Study questions: edits to a minibinder against a bacterial dehydratase

The target is 4a-hydroxytetrahydrobiopterin dehydratase from Pseudomonadota, an enzyme that helps recycle the tetrahydrobiopterin cofactor. No binder described here has been made or tested; every structure and every binding outcome is a computed prediction.

Target sequence: MTDKASASCPEGWELQKRPLAWNRRLDFADYGETRDFLDRLAERSEACGYYPNLNFARTYVVVSIQFDEDAVDGPRRELVNAVQECERSARGKA

Starting design, 83 residues: MLLEIVEIDGNYYARIEDKNGKIIDLPIAKDAELSSSNFSKRELFLIKIRIMQLIEDLDLPFADDVEITFDQEKNSIRIRRIQ

Predicted complex (target, then binder):
């Protein structure tokens, strides 16, 4: 009953096959929103036990959830939810 | 690990201390590379955020022009110009 990461990429994320990853680009209005998102994501990553890869600039972040095996574990599943929640919170503070 | 921004001859560098106490100056706003062999995923995550934070706090003129990335092939943090 193990979900395969290659077959279960969530809506809003893009599947990368080599190396296996789920990627999501988030655009923000300014650095303040980007910074708030990043700070919140750092807290959620620590809490769930998984830190994703980030490629980012002042007004966008590409979050990459990387897989060593083609299987979704609890921390990575929680991080998908965490990213969505952090995105809403960062944008809602205005 | 100790991270600060230093200016040498009009150029800015991120100053990083690795686990062995070695000081590394990573040039900012160039195609710069920092090997990640002595850093965990958590450390790499936080270092990248800290670099942008310092660039922004110093109001550096190229702050809008850079992207901070991790290059998986070279296992390194990179500061790149956005094209």
């Amino acid at each position: 009953m193990t979900d395969k990461a290659s077959a279960s990429c969530p809506e809003g994320w893009e599947l990368q096959k080599r190396p296996l990853a789920w990627n999501r680009r988030l655009d923000f209005a300014d650095y303040g929103e980007t910074r708030d998102f990043l700070d919140r994501l750092a807290e959620r990553s620590e809490a769930c036990g998984y830190y994703p890869n980030l490629n980012f600039a002042r007004t966008y972040v590409v979050v990459s959830i990387q897989f060593d095996e083609d299987a979704v574990d609890g921390p990575r599943r929680e991080l998908v939810n965490a990213v969505q929640e952090c995105e809403r919170s960062a944008r809602g503070k205005a | 690990m100790l991270l600060e921004i230093v200016e040498i001859d009009g150029n800015y560098y991120a100053r990083i201390e690795d686990k062995n106490g070695k000081i590394i100056d990573l040039p900012i706003a160039k195609d710069a590379e920092l090997s990640s062999s002595n850093f965990s995923k958590r450390e790499l995550f936080l270092i990248k955020i800290r670099i942008m934070q310092l660039i922004e706090d110093l109001d550096l003129p190229f702050a809008d022009d850079v992207e901070i990335t991790f290059d998986q092939e070279k296992n390194s943090i990179r500061i790149r110009r956005i094209q």

In its modelled pose, the starting design meets the target mainly through helix 1 and strand 5. On the helix, F45, I49 and M52 pack against the target's L38, L41, A42, L54, F56 and A57, while R42 pairs with E46 and E56 with R58. On the strand, the backbones of I68 and F70 hydrogen-bond to the target's F56 and N55. Each trial below edits the current lead, at first this design. K41G means that K41 becomes G.

1. Problem: The trial is K41G/E67F. On helix 1, K41 only grazes the target's Y51 and Q66; on strand 5, E67 hydrogen-bonds to Y60 and packs on it. Is it correct to say that this variant outperforms the current lead in binding the target?
Solution: Incorrect; it is predicted to bind far worse, and the lead stays. F67 packs on A57 instead, and the Y60 contacts vanish. Losing the polar partner of Y60's hydroxyl is a likely cost, though K41G may contribute.

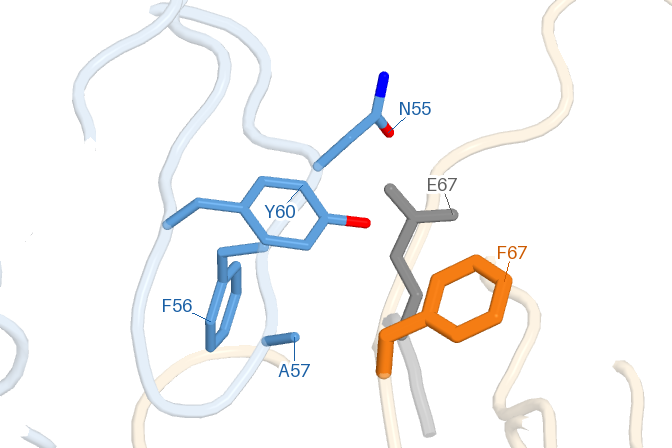
Close-up of E67F, old side chain gray and new one orange, with the target's N55, F56, A57 and Y60 in blue. In every panel, a dashed line is a polar contact in that particular model; a bond that most other predictions lack is treated as absent in the text.

2. Problem: The trial is Q53A/I68V. Q53, on helix 1, packs on the target's R35; I68, on strand 5, packs on F56 and pairs with it backbone to backbone. Can the pair be regarded as beneficial for engagement of the target?
Solution: No, it is predicted to be strongly detrimental, and the lead is unchanged. The model gives no dependable placement for either new residue, so contacts cannot explain the result. Both edits shorten a side chain, which may cost packing.

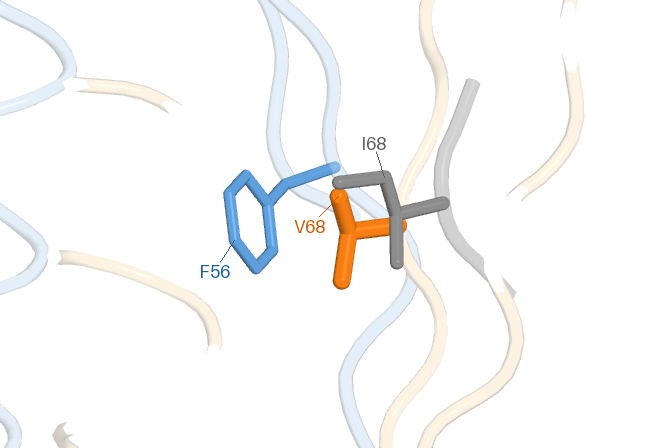
Close-up of I68V, with the target's F56.

3. Problem: The trial is K41W/F70E. K41 makes only slight contact with Y51 and Q66, while F70, on strand 5, hydrogen-bonds to N55 through its backbone. Is the interaction with the target likely to be reinforced?
Solution: No, it is likely undermined: predicted binding is worse, and the lead stays. W41 gains a hydrogen bond to Y51's backbone and packs on Y51, P52 and N53. E70 keeps the backbone bond and packs on N53. The added contacts don't pay off, perhaps because a charged side chain replaces an aromatic one at 70.

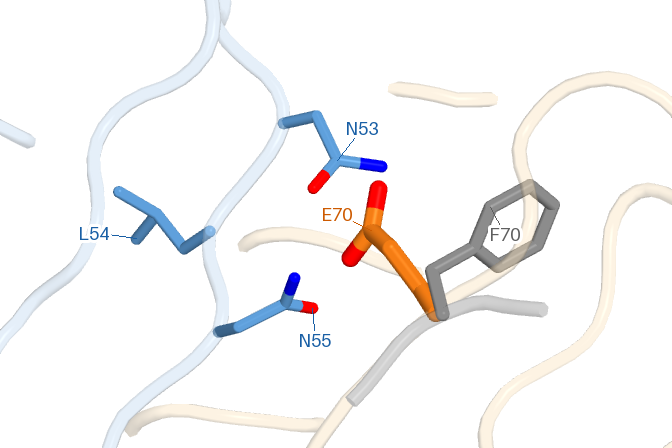
Close-up of F70E, with the target's N53, L54 and N55.

4. Problem: The trial is A63W/F70V. A63, in a loop, lightly touches the target's R58; F70 again offers its backbone bond to N55. Would swapping the current lead for this variant improve the hit?
Solution: No, it is a large predicted setback, and the lead holds. Neither new residue is placed reliably, so the cause stays open. V70 is smaller than phenylalanine and lacks its ring, which may matter, but W63 could equally be at fault.

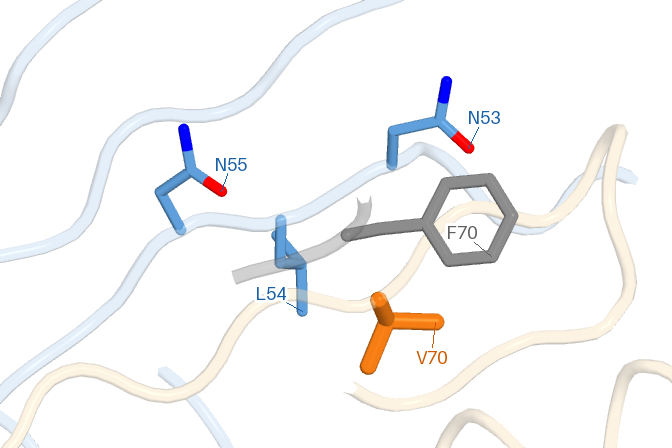
Close-up of F70V, with the target's N53, L54 and N55.

5. Problem: The trial is T69I/F70Y. T69, on strand 5, packs on the target's N55, to which neighbouring F70 hydrogen-bonds through its backbone. A colleague thinks this variant binds more poorly than the current lead. Is that so?
Solution: Yes, the colleague is right as far as the prediction goes: it is worse, and the lead remains. I69 still packs on N55, but Y70's backbone now pairs with L54. On the helix, R42 loses its contacts with Y51, and F45 loses L41. Greasy I69 may suit polar N55 poorly, though the two edits can't be separated.

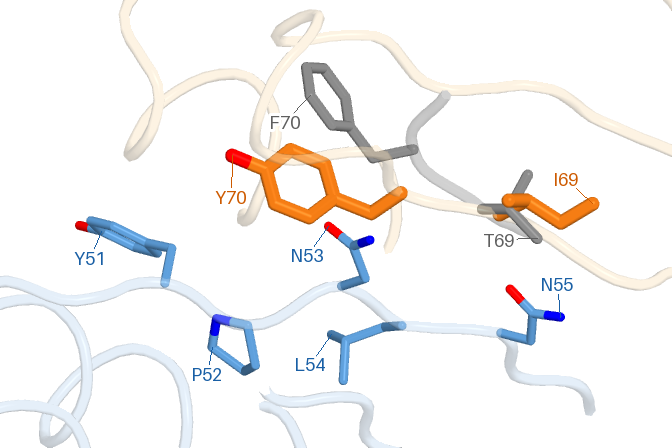
Close-up of T69I and F70Y, the old binder laid onto the new pose, with the target's Y51, P52, N53, L54 and N55.

6. Problem: The trial is Q72H/I82G. Both residues lie in loops: Q72 skims P19 and Q66 of the target, and I82 skims A57 and Y60. Is this a favourable change for binding the target?
Solution: No, it is unfavourable, with far weaker predicted binding; the lead stays. H72 gains a backbone hydrogen bond to N53, while G82 touches nothing steadily. K48 loses its hydrogen bond to N53, and R42 loses one to Y51. Other contacts appear, so the changes don't clearly explain so large a drop.

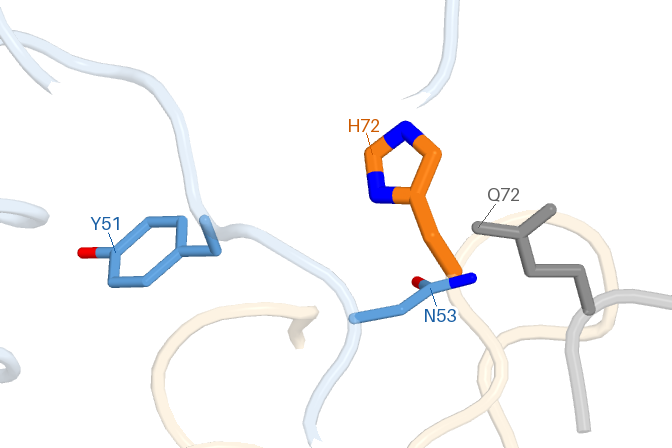
Close-up of Q72H, the old binder laid onto the new pose, with the target's Y51 and N53.

7. Problem: The trial is K48S/T69S. K48, on helix 1, hydrogen-bonds to N53 and to L54's backbone and packs on F56; T69 packs on N55. Is it correct to say that this variant outperforms the current lead?
Solution: Correct; it is predicted to bind far better and becomes the new lead. S48 keeps only the F56 packing, while S69 hydrogen-bonds to N55, as E67 now does too. A small polar residue seems to suit N55, but the trial can't say which edit matters more.

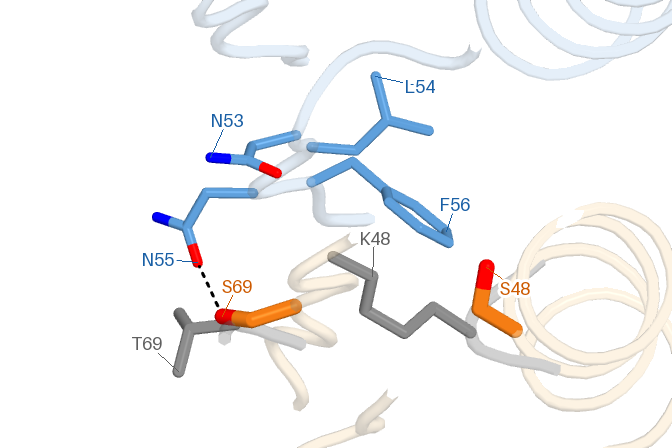
Close-up of K48S and T69S, with the target's N53, L54, N55 and F56.

8. Problem: The trial is S69T/E73N. S69 hydrogen-bonds to N55; E73, in a loop, sits near the target's D68, acid beside acid. Can the pair be regarded as beneficial?
Solution: No, it is predicted to be inconsequential, and the lead stays. T69 keeps the hydrogen bond to N55, and N73 gains bonds to N53 and Q66. Serine and threonine both offer a hydroxyl, which may be why 69 tolerates either.

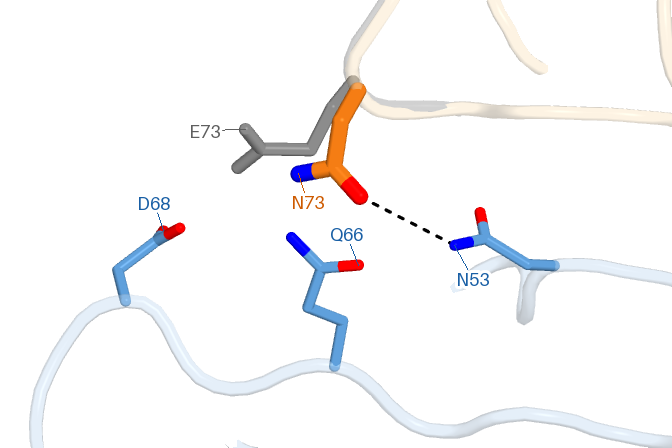
Close-up of E73N, with the target's N53, Q66 and D68.

9. Problem: The trial is I68Q/E73T. I68 packs on F56 and pairs with its backbone; E73 still faces D68. Is the interaction with the target likely to be reinforced?
Solution: No, it is likely undermined, and by a wide margin; the lead holds. Q68 keeps both F56 contacts, and T73 just reaches N53. Elsewhere, R42 loses its salt bridge with E46. Polar glutamine is probably a poorer match than isoleucine for F56's ring.

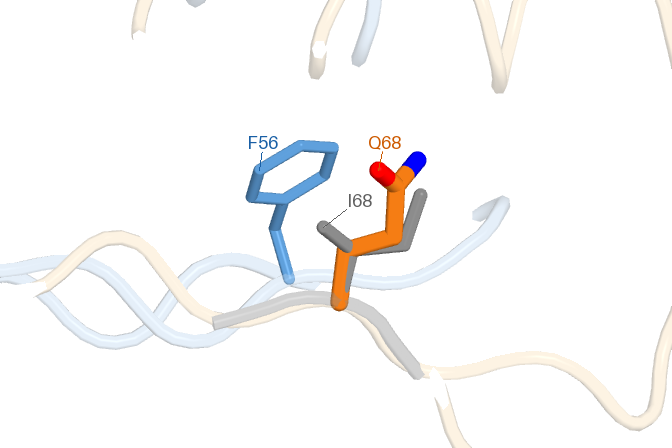
Close-up of I68Q, with the target's F56.

10. Problem: The trial is E56A/V66A. E56, on helix 1, packs on Y31 and R58 and forms a salt bridge with R58; V66, on strand 5, lightly touches F56 and A57. Would swapping the current lead for this variant be an improvement?
Solution: No, a setback: predicted binding is worse, and the lead stays. A56 keeps Y31 but loses R58, A66 touches what V66 did, and E67 loses N55. The missing negative charge opposite R58 is the likeliest reason.

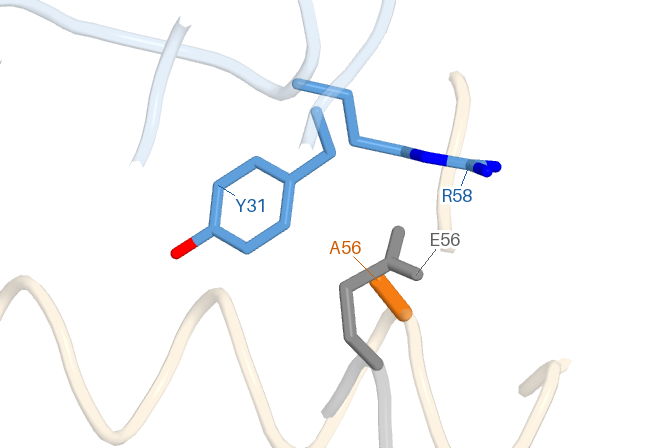
Close-up of E56A, with the target's Y31 and R58.

11. Problem: The trial is Q53H/E73K. Q53 hydrogen-bonds to Y31 and packs on Y31 and R35; E73 lies near like-charged D68. Does this variant bind more poorly than the current lead, as a colleague believes?
Solution: No, predicted binding is comparable, and the lead is kept. H53 hydrogen-bonds to Y31 and D39 and packs on R35, while K73 forms a salt bridge with D68. E67, however, loses N55. Gains and losses may cancel.

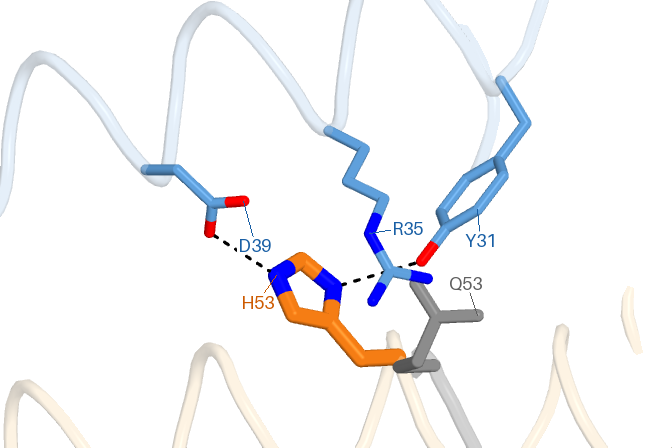
Close-up of Q53H, with the target's Y31, R35 and D39.

12. Problem: The trial is F45W/E56K. F45 packs on the target's L41, A42, Y51, P52 and L54; E56 packs on Y31 and R58 and pairs with R58's charge. Is this a favourable change?
Solution: No, it is unfavourable: predicted binding is worse, and the lead remains. W45 keeps all of F45's packing and adds a hydrogen bond to L38's backbone. K56, though, sets a positive charge beside R58, where repulsion is the probable cost.

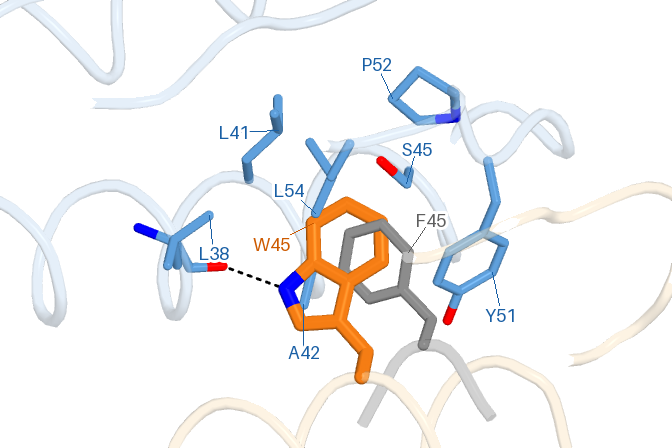
Close-up of F45W, with the target's L38, L41, A42, S45, Y51, P52 and L54.

13. Problem: The trial is A63K/E73K. A63 lightly touches R58, and E73 sits by D68. Is it correct to say that this variant outperforms the current lead?
Solution: Correct; it is predicted to bind better and becomes the new lead. K73 forms a salt bridge with D68, replacing a like-charge clash with attraction. K63 packs on R58 despite their matching charges, and its own share of the gain is unresolved.

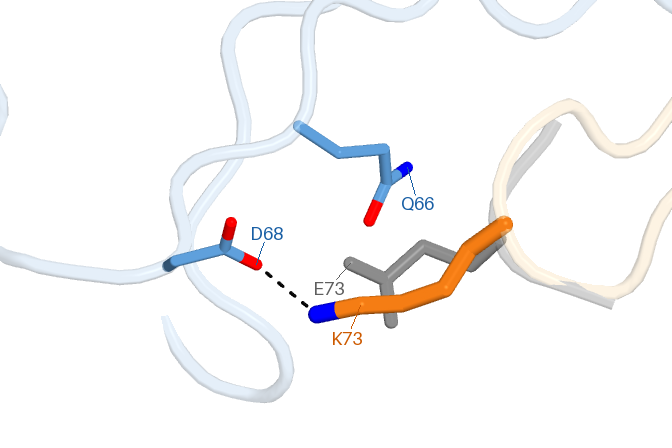
Close-up of E73K, with the target's Q66 and D68.

14. Problem: The trial is I16L/I82L. I16, on strand 2, has no steady contact with the target; I82 just touches Y60. Can the pair be regarded as beneficial?
Solution: No, it is predicted to be inconsequential, and the lead stays. Neither leucine makes steady contact, though E67 regains its hydrogen bond to N55. Swapping one greasy residue for another away from the main contacts would be expected to change little.

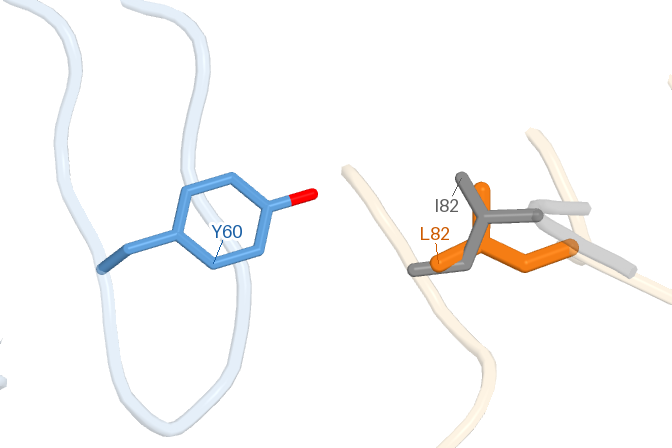
Close-up of I82L, with the target's Y60.

15. Problem: The trial is R42D/S69L. R42, on helix 1, forms a salt bridge with the target's E46 and packs on Y51; S69 hydrogen-bonds to N55. Is the interaction likely to be reinforced?
Solution: No, it is likely undermined: predicted binding is worse, and the lead holds. D42 still packs on Y51 but now faces E46 with a matching negative charge, and L69 packs on N55 without the hydrogen bond. Either loss could plausibly hurt.

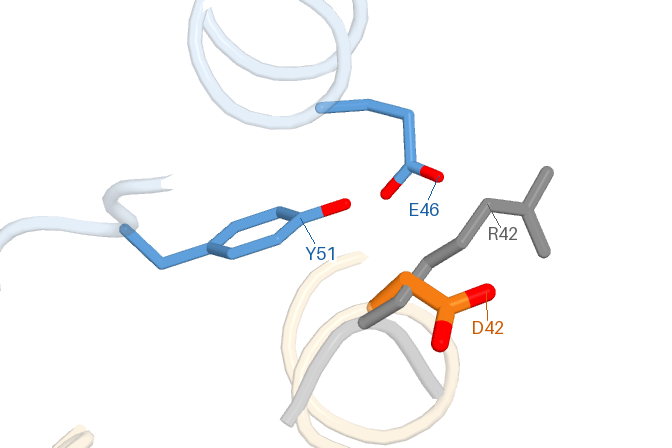
Close-up of R42D, with the target's E46 and Y51.

16. Problem: The trial is R42F/M52I. R42 pairs with E46 and packs on Y51; M52, on helix 1, packs on Y31, F56 and A57. Would swapping the current lead for this variant improve the hit?
Solution: No, a setback: predicted binding is worse, and the lead stays. F42 packs on the target's A42, E46 and Y51, but cannot pair with E46's charge. I52 keeps Y31 and F56 and loses A57. The lost salt bridge is a likely contributor.

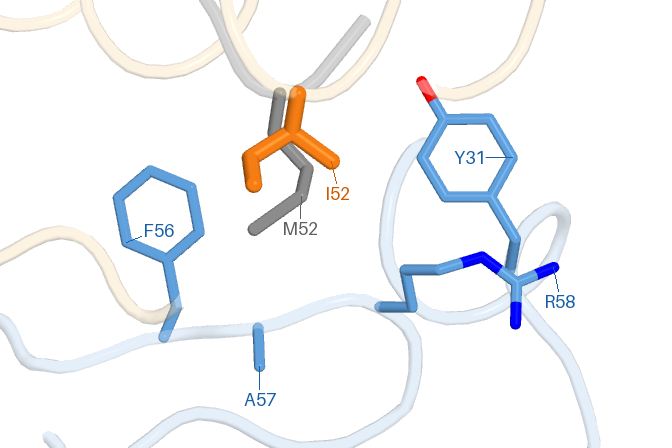
Close-up of M52I, with the target's Y31, F56, A57 and R58.

The overall best is therefore the lead from trial 13, which carries K48S/A63K/T69S/E73K and is predicted to bind far better than the starting design.

Final design: MLLEIVEIDGNYYARIEDKNGKIIDLPIAKDAELSSSNFSKRELFLISIRIMQLIEDLDLPFKDDVEISFDQKKNSIRIRRIQ

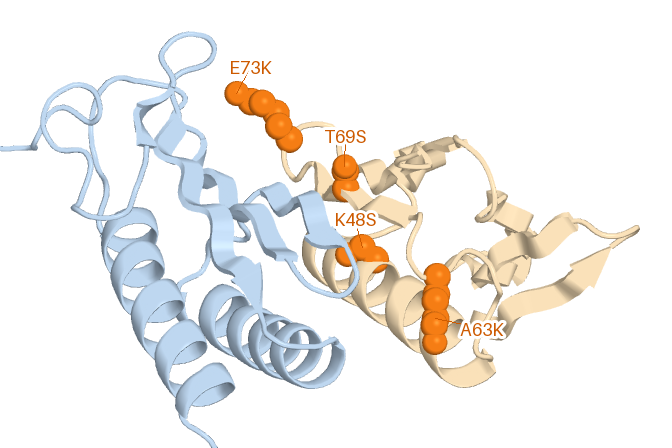
The whole final complex, target pale blue and binder pale orange, with the side chains that differ from the start as orange spheres.

What does this target want from a binder? The predictions favor a helix whose F45, I49 and M52 offer greasy packing to L38, L41, L54, F56 and A57, flanked by charges that answer the target's own: positive at 42 for E46, negative at 56 for R58. Every variant at 42 and 56 lost, though always with a second edit. On the strand, they favor isoleucine at 68 against F56 and phenylalanine at 70; all replacements tried there came in losing pairs. Position 67 appears to want a polar partner for Y60, on the evidence of one paired trial. Position 69 suits a small hydroxyl residue near N55, since serine and threonine hold up while isoleucine and leucine appear only in losing pairs. Serine at 48 and lysine at 63 arrived in winning pairs, so their separate worth is unproven. Lysine at 73 answers D68, but gained only alongside A63K, not alongside Q53H. Above all, avoid like charges facing E46 or R58, and don't count on added contacts alone: W41 and W45 both gained some in variants that lost.